# Reviewing a minibinder against a DUF3644 domain-containing protein

Target, a DUF3644 domain-containing protein from Acetobacter: MTSNAMTNMRLSIGDLTNRPNRAVVQIYTAIELVLKARLFEEHWSLVVAKNPDKDKFDAGDFVSVAFDEACKRLDIVVKDPVPSNAKMSFDALRKIRNKIVHFYTEDMIGDPQVVNNTREVLKEAWNHLHGVIDVTWSKHFHLFKIEIERIESNSMFKR

Starting design, a 63-residue minibinder: NDDSEIRFLESLLAELIDIYEDVEEDIDDDGDGDEDQIELLRFLRRLIPAIVEMIVRVIRRQQ

Predicted complex (target, then binder):
Amino acid sequence: MTSNAMTNMRLSIGDLTNRPNRAVVQIYTAIELVLKARLFEEHWSLVVAKNPDKDKFDAGDFVSVAFDEACKRLDIVVKDPVPSNAKMSFDALRKIRNKIVHFYTEDMIGDPQVVNNTREVLKEAWNHLHGVIDVTWSKHFHLFKIEIERIESNSMFKR
Amino acid sequence: NDDSEIRFLESLLAELIDIYEDVEEDIDDDGDGDEDQIELLRFLRRLIPAIVEMIVRVIRRQQ
């Protein structure tokens, strides 16, 4: 198969479907990690799904909270909730990610309207995630310039 | 000893770095990248240091 033919096959229906699916997983994972990090800022036990126990946490023997529980704890325990519009956009993205896990080849391959809708949901969730980091929780995720300059190094990221 | 709290944050950081590298590979394969991929990359460049800062705060709290 020539390089041109392989490029065309990669840019066809499969590439469009695969690219939105990767972005959905990537962005949704970032959202969950942001929620866990925000809960951790309050206390390690808030990231533990059931029966928090410091010895088990120290041993890595625990299950972390899922999306719905994380949002609930931010709302009723931390009193610093995900804004409702952001949560709606994150939930819409989560539903697409769940479809990818269960039905990835059947529901999304080759339908331009599904691909376009997926891109719209991605953009909305991304814009809301940006707003959460920069506005809602800015003091928890805002980088102190001095701290970043002092600890930023390729070695920290390569560990 | 709060090595476990550091390990938890390091696991979050490792996942973010994995996403960052995946996005970079996707952009390189396309040659020009998708607007959403480029914006995600820029976001991760800002988020990763925030998690590193959290790790540093845990280290300082333990000393």
């Amino acid at each position: 198969m020539t390089s041109n033919a392989m490029t065309n096959m990669r840019l066809s229906i499969g590439d469009l479907t695969n690219r939105p699916n990767r972005a959905v997983v990537q962005i949704y994972t970032a959202i969950e990690l942001v929620l866990k990090a925000r809960l951790f800022e309050e206390h390690w036990s808030l990231v533990v799904a059931k029966n928090p126990d410091k010895d088990k946490f120290d041993a890595g023997d625990f299950v972390s909270v899922a999306f719905d529980e994380a949002c609930k704890r931010l709302d009723i325990v931390v009193k610093d909730p995900v804004p409702s519009n952001a949560k709606m956009s994150f939930d819409a993205l989560r539903k697409i990610r769940n479809k990818i896990v269960h039905f990835y080849t059947e529901d999304m391959i080759g339908d331009p309207q599904v691909v376009n809708n997926t891109r719209e949901v991605l953009k909305e969730a991304w814009n809301h995630l940006h707003g959460v980091i920069d506005v809602t929780w800015s003091k928890h995720f805002h980088l102190f310039k001095i701290e970043i300059e002092r600890i930023e190094s390729n070695s920290m990221f390569k560990r | 000893n709060d090595d476990s709290e550091i390990r938890f944050l390091e696991s979050l950081l490792a996942e973010l770095i994995d996403i960052y590298e995946d996005v970079e590979e996707d952009i390189d394969d396309d040659g020009d990248g998708d607007e959403d991929q480029i914006e995600l990359l820029r976001f991760l460049r800002r988020l990763i240091p925030a998690i590193v800062e959290m790790i540093v705060r845990v280290i300082r709290r333990q000393q």

The site was largely helical, with hydrophobic side chains bordered by charged ones. The binder's first helix ran from target Phe57 and Phe40 past Leu33 toward Arg22. Its second helix lay against target Trp126, Ile133 and Phe141. All structures and binding effects here came from computation, not measurement.

Each candidate was made from the running best, initially the starting design, and compared with it.

## 1. L9Y

L9Y lowered predicted affinity. Binder Leu9, in the first helix, had rested against target Phe40, but the tyrosine variant could not be placed reliably. A rigid ring may have been too bulky for the space.

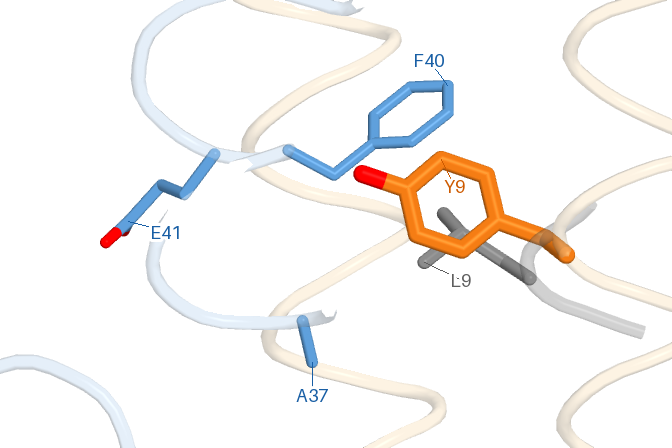
L9Y near target Ala37, Phe40 and Glu41, with the old side chain gray, the new one orange and target residues blue. Only one of the repeated predictions is pictured each time, with dashes for its possible hydrogen bonds; the text follows the consensus of the predictions, so the two can differ.

## 2. F43Y

The F43Y candidate underperformed in silico. On the second helix, binder Phe43 had nestled among target Trp126, Leu129, His130 and Ile133. Tyrosine left the binding mode uncertain, perhaps because its hydroxyl was costly to bury in this mostly hydrophobic pocket.

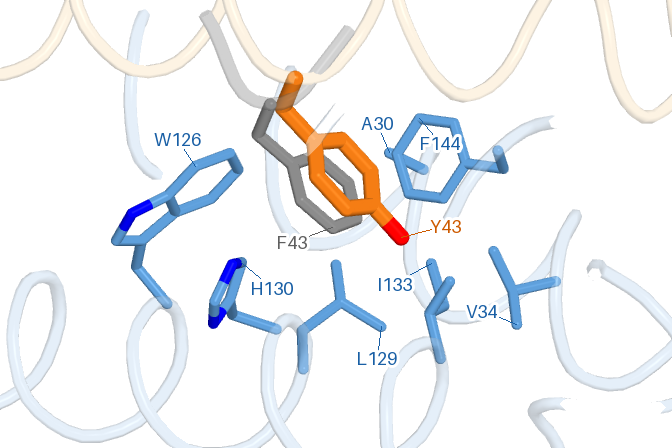
F43Y among target Trp126, Leu129, His130 and Ile133.

## 3. L9W

L9W was predicted to be harmful. No dependable arrangement emerged to replace binder Leu9's contact with target Phe40. Together with tyrosine, this suggested too little room for a large aromatic group.

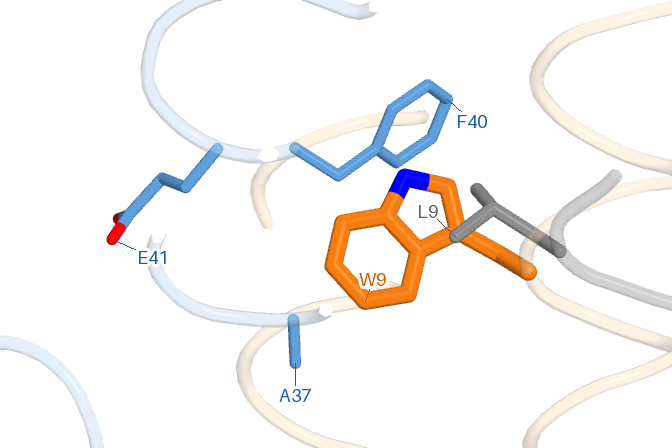
L9W beside target Ala37, Phe40 and Glu41.

## 4. L12R

With L12R, predicted affinity was lower. Binder Leu12, in the first helix, had covered target Leu33 and Ala37, whereas the arginine variant had no well-defined position. A charge probably suited that nonpolar patch poorly.

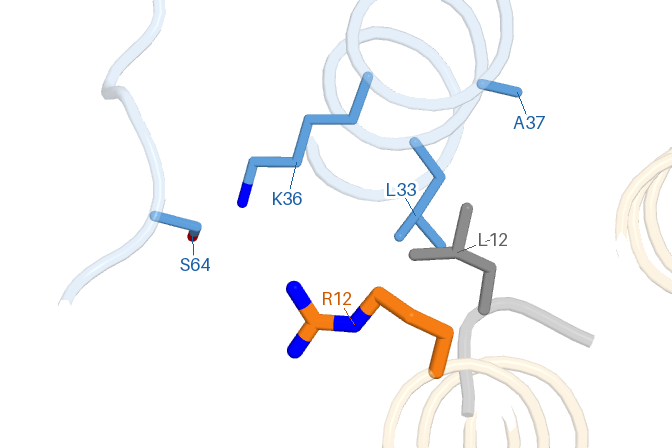
L12R near target Leu33, Lys36 and Ala37.

## 5. I19S

I19S underperformed in silico. Further along the first helix, binder Ile19 had leaned on target Gln26 and Thr29. Serine gave no trustworthy complex, plausibly because it was too short to cover the carbon atoms that even these polar residues offer for packing.

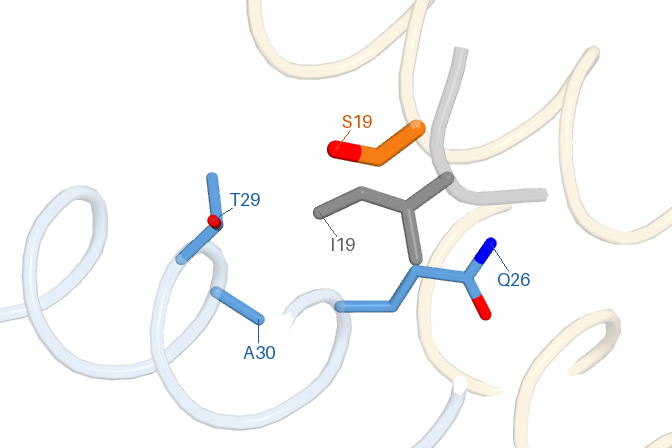
I19S beside target Gln26, Thr29 and Ala30.

## 6. M54R

Predicted affinity fell with M54R. Binder Met54, in the second helix, had fitted against target Ala37, Glu41 and Phe141, and arginine left the placement unresolved. Despite the nearby glutamate, the spot seemed to suit a flexible, uncharged chain.

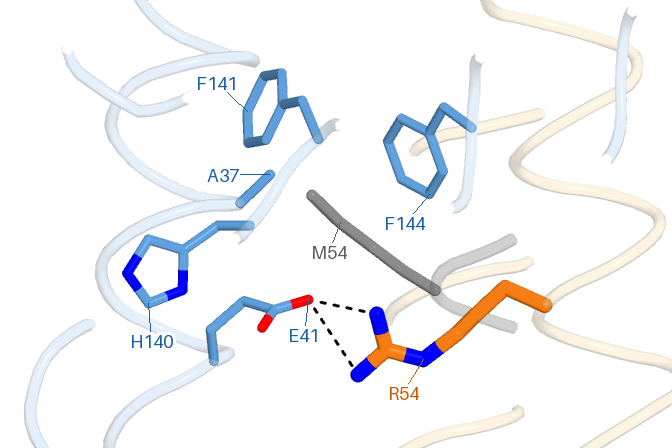
M54R among target Ala37, Glu41 and Phe141.

## 7. R46Q

R46Q strongly outperformed the starting design in silico and became the running best. Binder Arg46, in the second helix, had hydrogen-bonded to target His130 and formed a salt bridge with Asp134. Glutamine touched target Leu143 instead.

Elsewhere, binder Leu12 gained contact with target Lys36, binder Asp36 with target Leu16, and binder Leu47 with target Ile133. The shorter, neutral side chain may have let the helices settle better, outweighing the lost salt bridge.

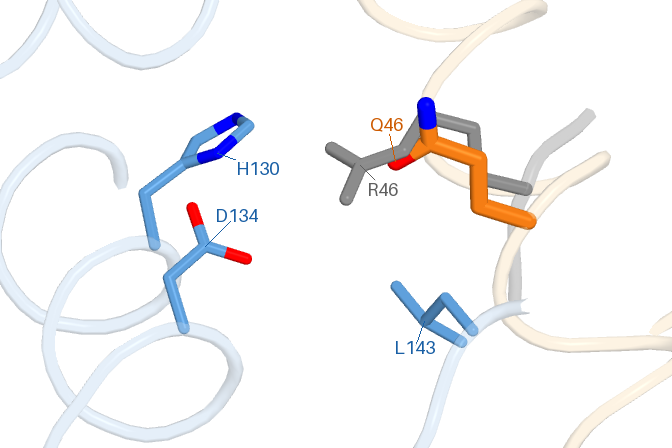
R46Q near target His130, Asp134 and Leu143.

## 8. E39A/F43L

E39A/F43L gave much lower predicted affinity. Binder Glu39 had only grazed target Trp126, while binder Phe43 had filled the pocket beside it. The new complex was poorly defined. Losing the aromatic ring was a plausible cause, but the edits were not tested separately.

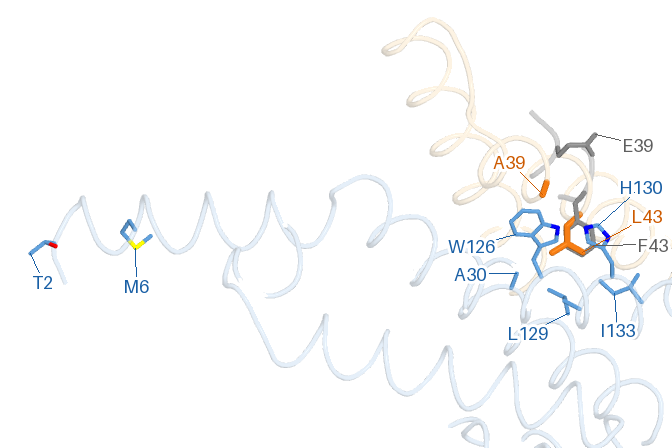
E39A/F43L near target Trp126, Leu129, His130 and Ile133.

## 9. E21F

E21F was predicted to be very harmful. Binder Glu21, in the first helix, had made no persistent contact with the target, yet phenylalanine left the binder without a reliable placement. The contacts did not explain this result.

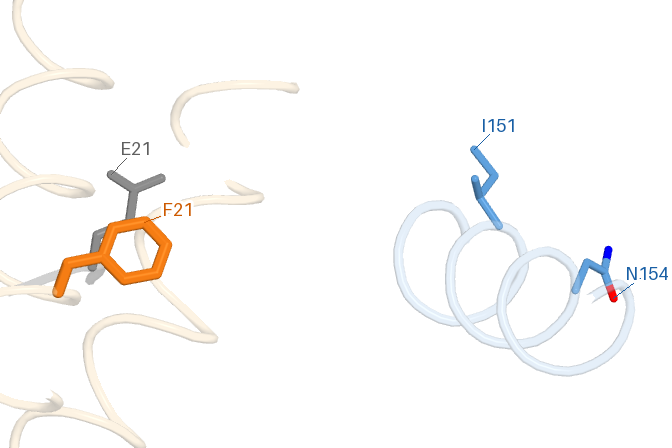
E21F with target Ile151 and Asn154.

## 10. L12A

L12A underperformed badly in silico. Binder Leu12 had by then spanned target Leu33, Lys36 and Ala37, and no clear binding mode survived its shortening. Read alongside arginine, alanine suggested that this position needed both nonpolar character and reach.

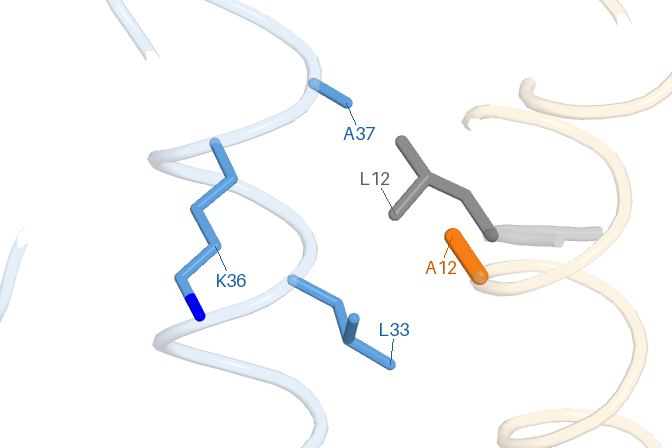
L12A beside target Leu33, Lys36 and Ala37.

## 11. E5L/M54K

Predicted affinity dropped sharply with E5L/M54K. Binder Glu5, early in the first helix, had touched target Phe40 and Trp44 and paired with Lys54. Leucine could not form that salt bridge, while lysine put a charge where binder Met54 had met target Ala37 and Phe141. The complex was uncertain, and either edit could have been responsible.

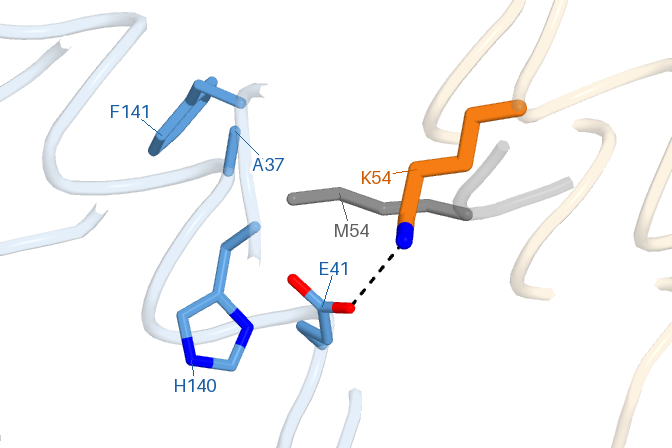
The M54K edit near target Ala37, Glu41 and Phe141.

## 12. S4D

For S4D, predicted affinity was far lower. Binder Ser4 had sat against target Phe57 and Asp58, hydrogen-bonding to the latter. Aspartate yielded no convincing fit, probably because it brought extra size and a like charge close to target Asp58.

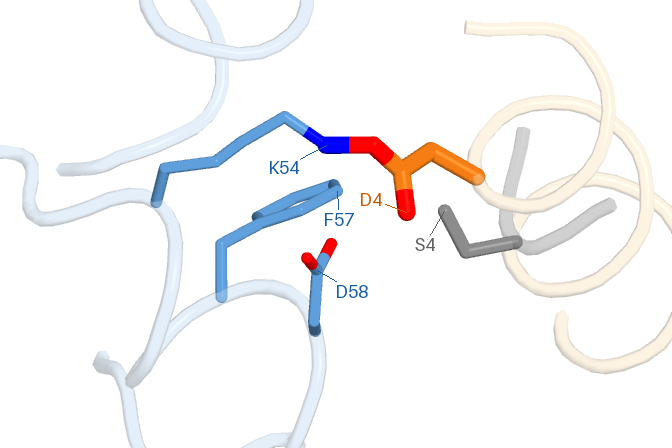
S4D near target Lys54, Phe57 and Asp58.

## 13. D36R

The D36R candidate underperformed by a wide margin in silico. Early in the second helix, binder Asp36 had touched target Ile13, Asp15 and Leu16, hydrogen-bonding to the backbone of the last two. With arginine the placement became doubtful. A long, charged chain may have fitted poorly against this loop.

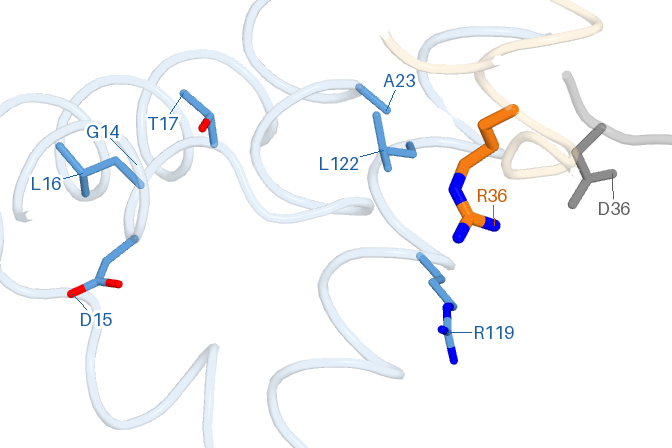
D36R near target Asp15, Leu16, Thr17 and Arg119.

## 14. D36N/R45Q

D36N/R45Q was predicted to be strongly harmful. Binder Asp36 had engaged the target backbone around Leu16, while binder Arg45 had merely brushed target Ile148. The variant could not be positioned with confidence. Asparagine might have altered the hydrogen bonding, but its effect could not be separated from the loss of arginine.

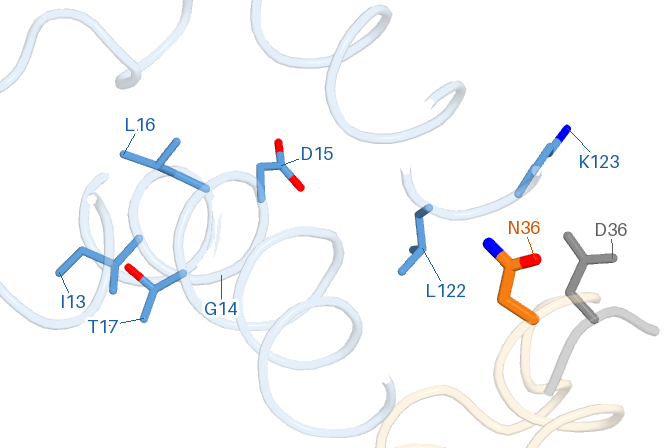
The D36N edit beside target Ile13, Asp15, Leu16 and Thr17.

## 15. D34S

D34S raised predicted affinity and was carried forward. Binder Asp34, in the loop between the helices, had hydrogen-bonded to target Thr17. Serine only skimmed target Asn18, and binder Gln46 lost its contact with target Leu143. These contacts did not account for the gain, though removing charge from a very acidic loop may have helped.

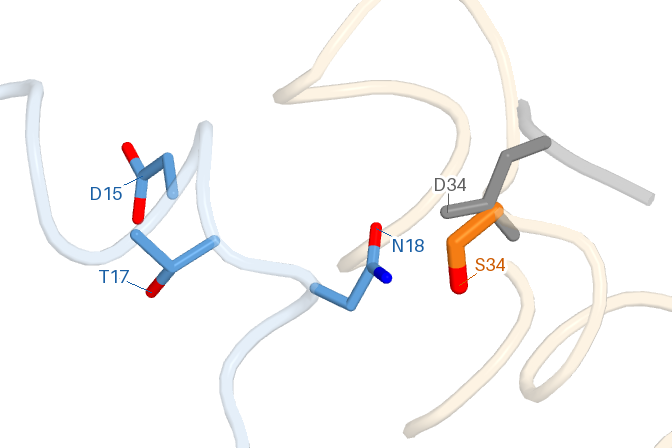
D34S near target Asp15, Thr17 and Asn18.

## 16. E53R

Predicted affinity was higher with E53R, which became the running best. Binder Glu53, in the second helix, had scarcely reached target Leu143. Arginine hydrogen-bonded to the backbone of target His140 and His142 and formed a salt bridge with Glu147. Its length and positive charge apparently suited this cluster of oxygen atoms. Binder Glu24 also gained a salt bridge to target Arg159.

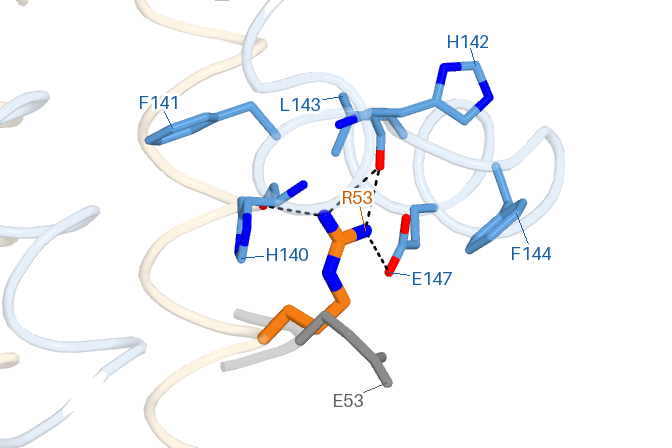
E53R among target His140, His142, Leu143 and Glu147.

## 17. S4G

S4G outperformed the running best in silico and replaced it. Glycine gave up binder Ser4's packing against target Phe57 and Asp58 but bonded to Asp58 through its own backbone. Binder Glu5, Phe8 and Val58 gained contacts with target Phe57, Lys36 and Phe40, respectively, while binder Glu24 lost its salt bridge. Removing the side chain may have allowed a closer approach.

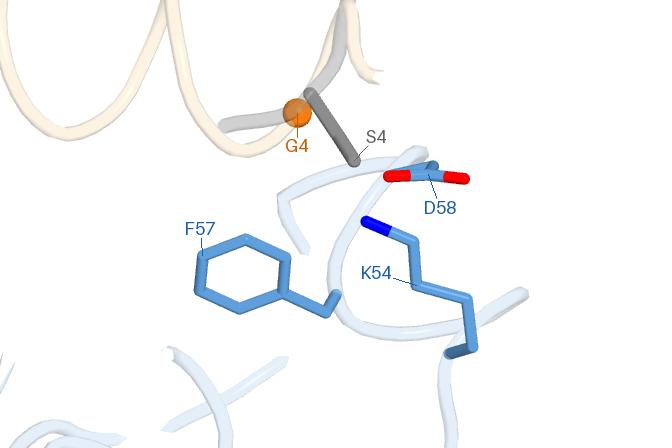
S4G near target Lys54, Phe57 and Asp58.

## 18. D36L/L40Y

D36L/L40Y was predicted to be helpful, and both edits were kept. Binder Asp36 had by then touched only target Leu16. Leucine formed a backbone-to-backbone hydrogen bond with that residue and packed against it and target Thr17, Ile27 and Trp126. One helical turn away, binder Tyr40 kept its predecessor's contacts with target Gln26, Ile27 and Trp126, added Ala30, and hydrogen-bonded to the Gln26 backbone.

Binder Glu5, Leu12 and Val23 lost contact with target Phe57, Lys36 and Gln26, respectively. Fuller hydrophobic packing probably outweighed these losses, although neither edit could be credited alone.

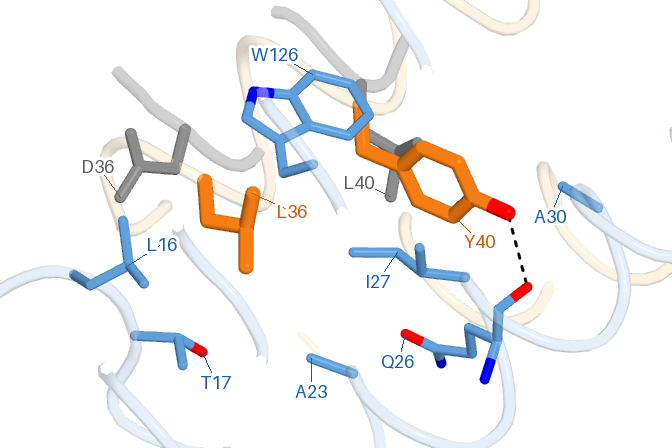
D36L/L40Y among target Leu16, Thr17, Gln26, Ile27, Ala30 and Trp126.

## 19. G4I

With G4I, predicted affinity was much lower, so glycine stayed. Isoleucine pressed against target Asp58 without glycine's backbone hydrogen bond. Binder Glu5 lost contact with target Trp44, and binder Gln46 lost a hydrogen bond to target Asp134. A branched side chain probably held the helix away, consistent with a preference for minimal bulk here.

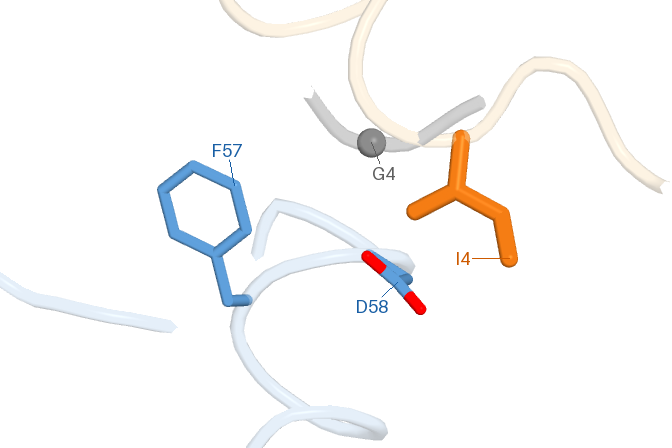
G4I beside target Phe57 and Asp58.

## The resulting design

The best design overall was candidate 18, carrying S4G/D34S/D36L/L40Y/R46Q/E53R. It far outperformed the starting design in silico, and its interface was predicted with confidence.

Final sequence: NDDGEIRFLESLLAELIDIYEDVEEDIDDDGDGSELQIEYLRFLRQLIPAIVRMIVRVIRRQQ

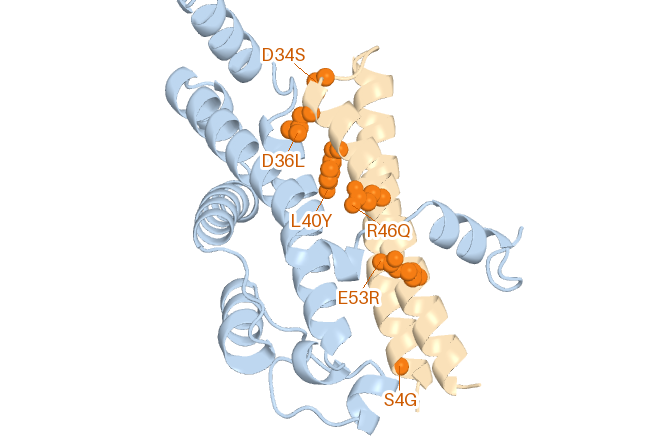
The final complex, with the target pale blue, the binder pale orange and side chains that differ from the start as orange spheres.

## What this target wants from a binder

The predictions favored a hydrophobic core with closely matched side chains. On the binder's first helix, that meant Leu9 against target Phe40, Leu12 against target Ala37, and Ile19 against target Gln26 and Thr29. On the second, it meant Phe43 in the target's Trp126 pocket and Met54 against target Phe141. Binder Leu36 and Tyr40 were favored as a pair beside target Ile27 and Trp126. Binder Phe8 and Leu47 also packed into the interface but were never varied.

Around that core, the predictions favored glycine at binder position 4 near target Asp58, serine at 34, neutral glutamine at 46 near target Asp134, and arginine at 53 reaching target Glu147 and the neighboring backbone.

They disfavored large rings at binder position 9, positive charge at 12, 36 or 54, small side chains at 12 or 19, tyrosine at 43, phenylalanine at 21, and aspartate or isoleucine at 4. A nearby opposite charge was not enough to justify arginine: it was favored at 53, where it found polar partners, but not at 54, where it replaced hydrophobic packing.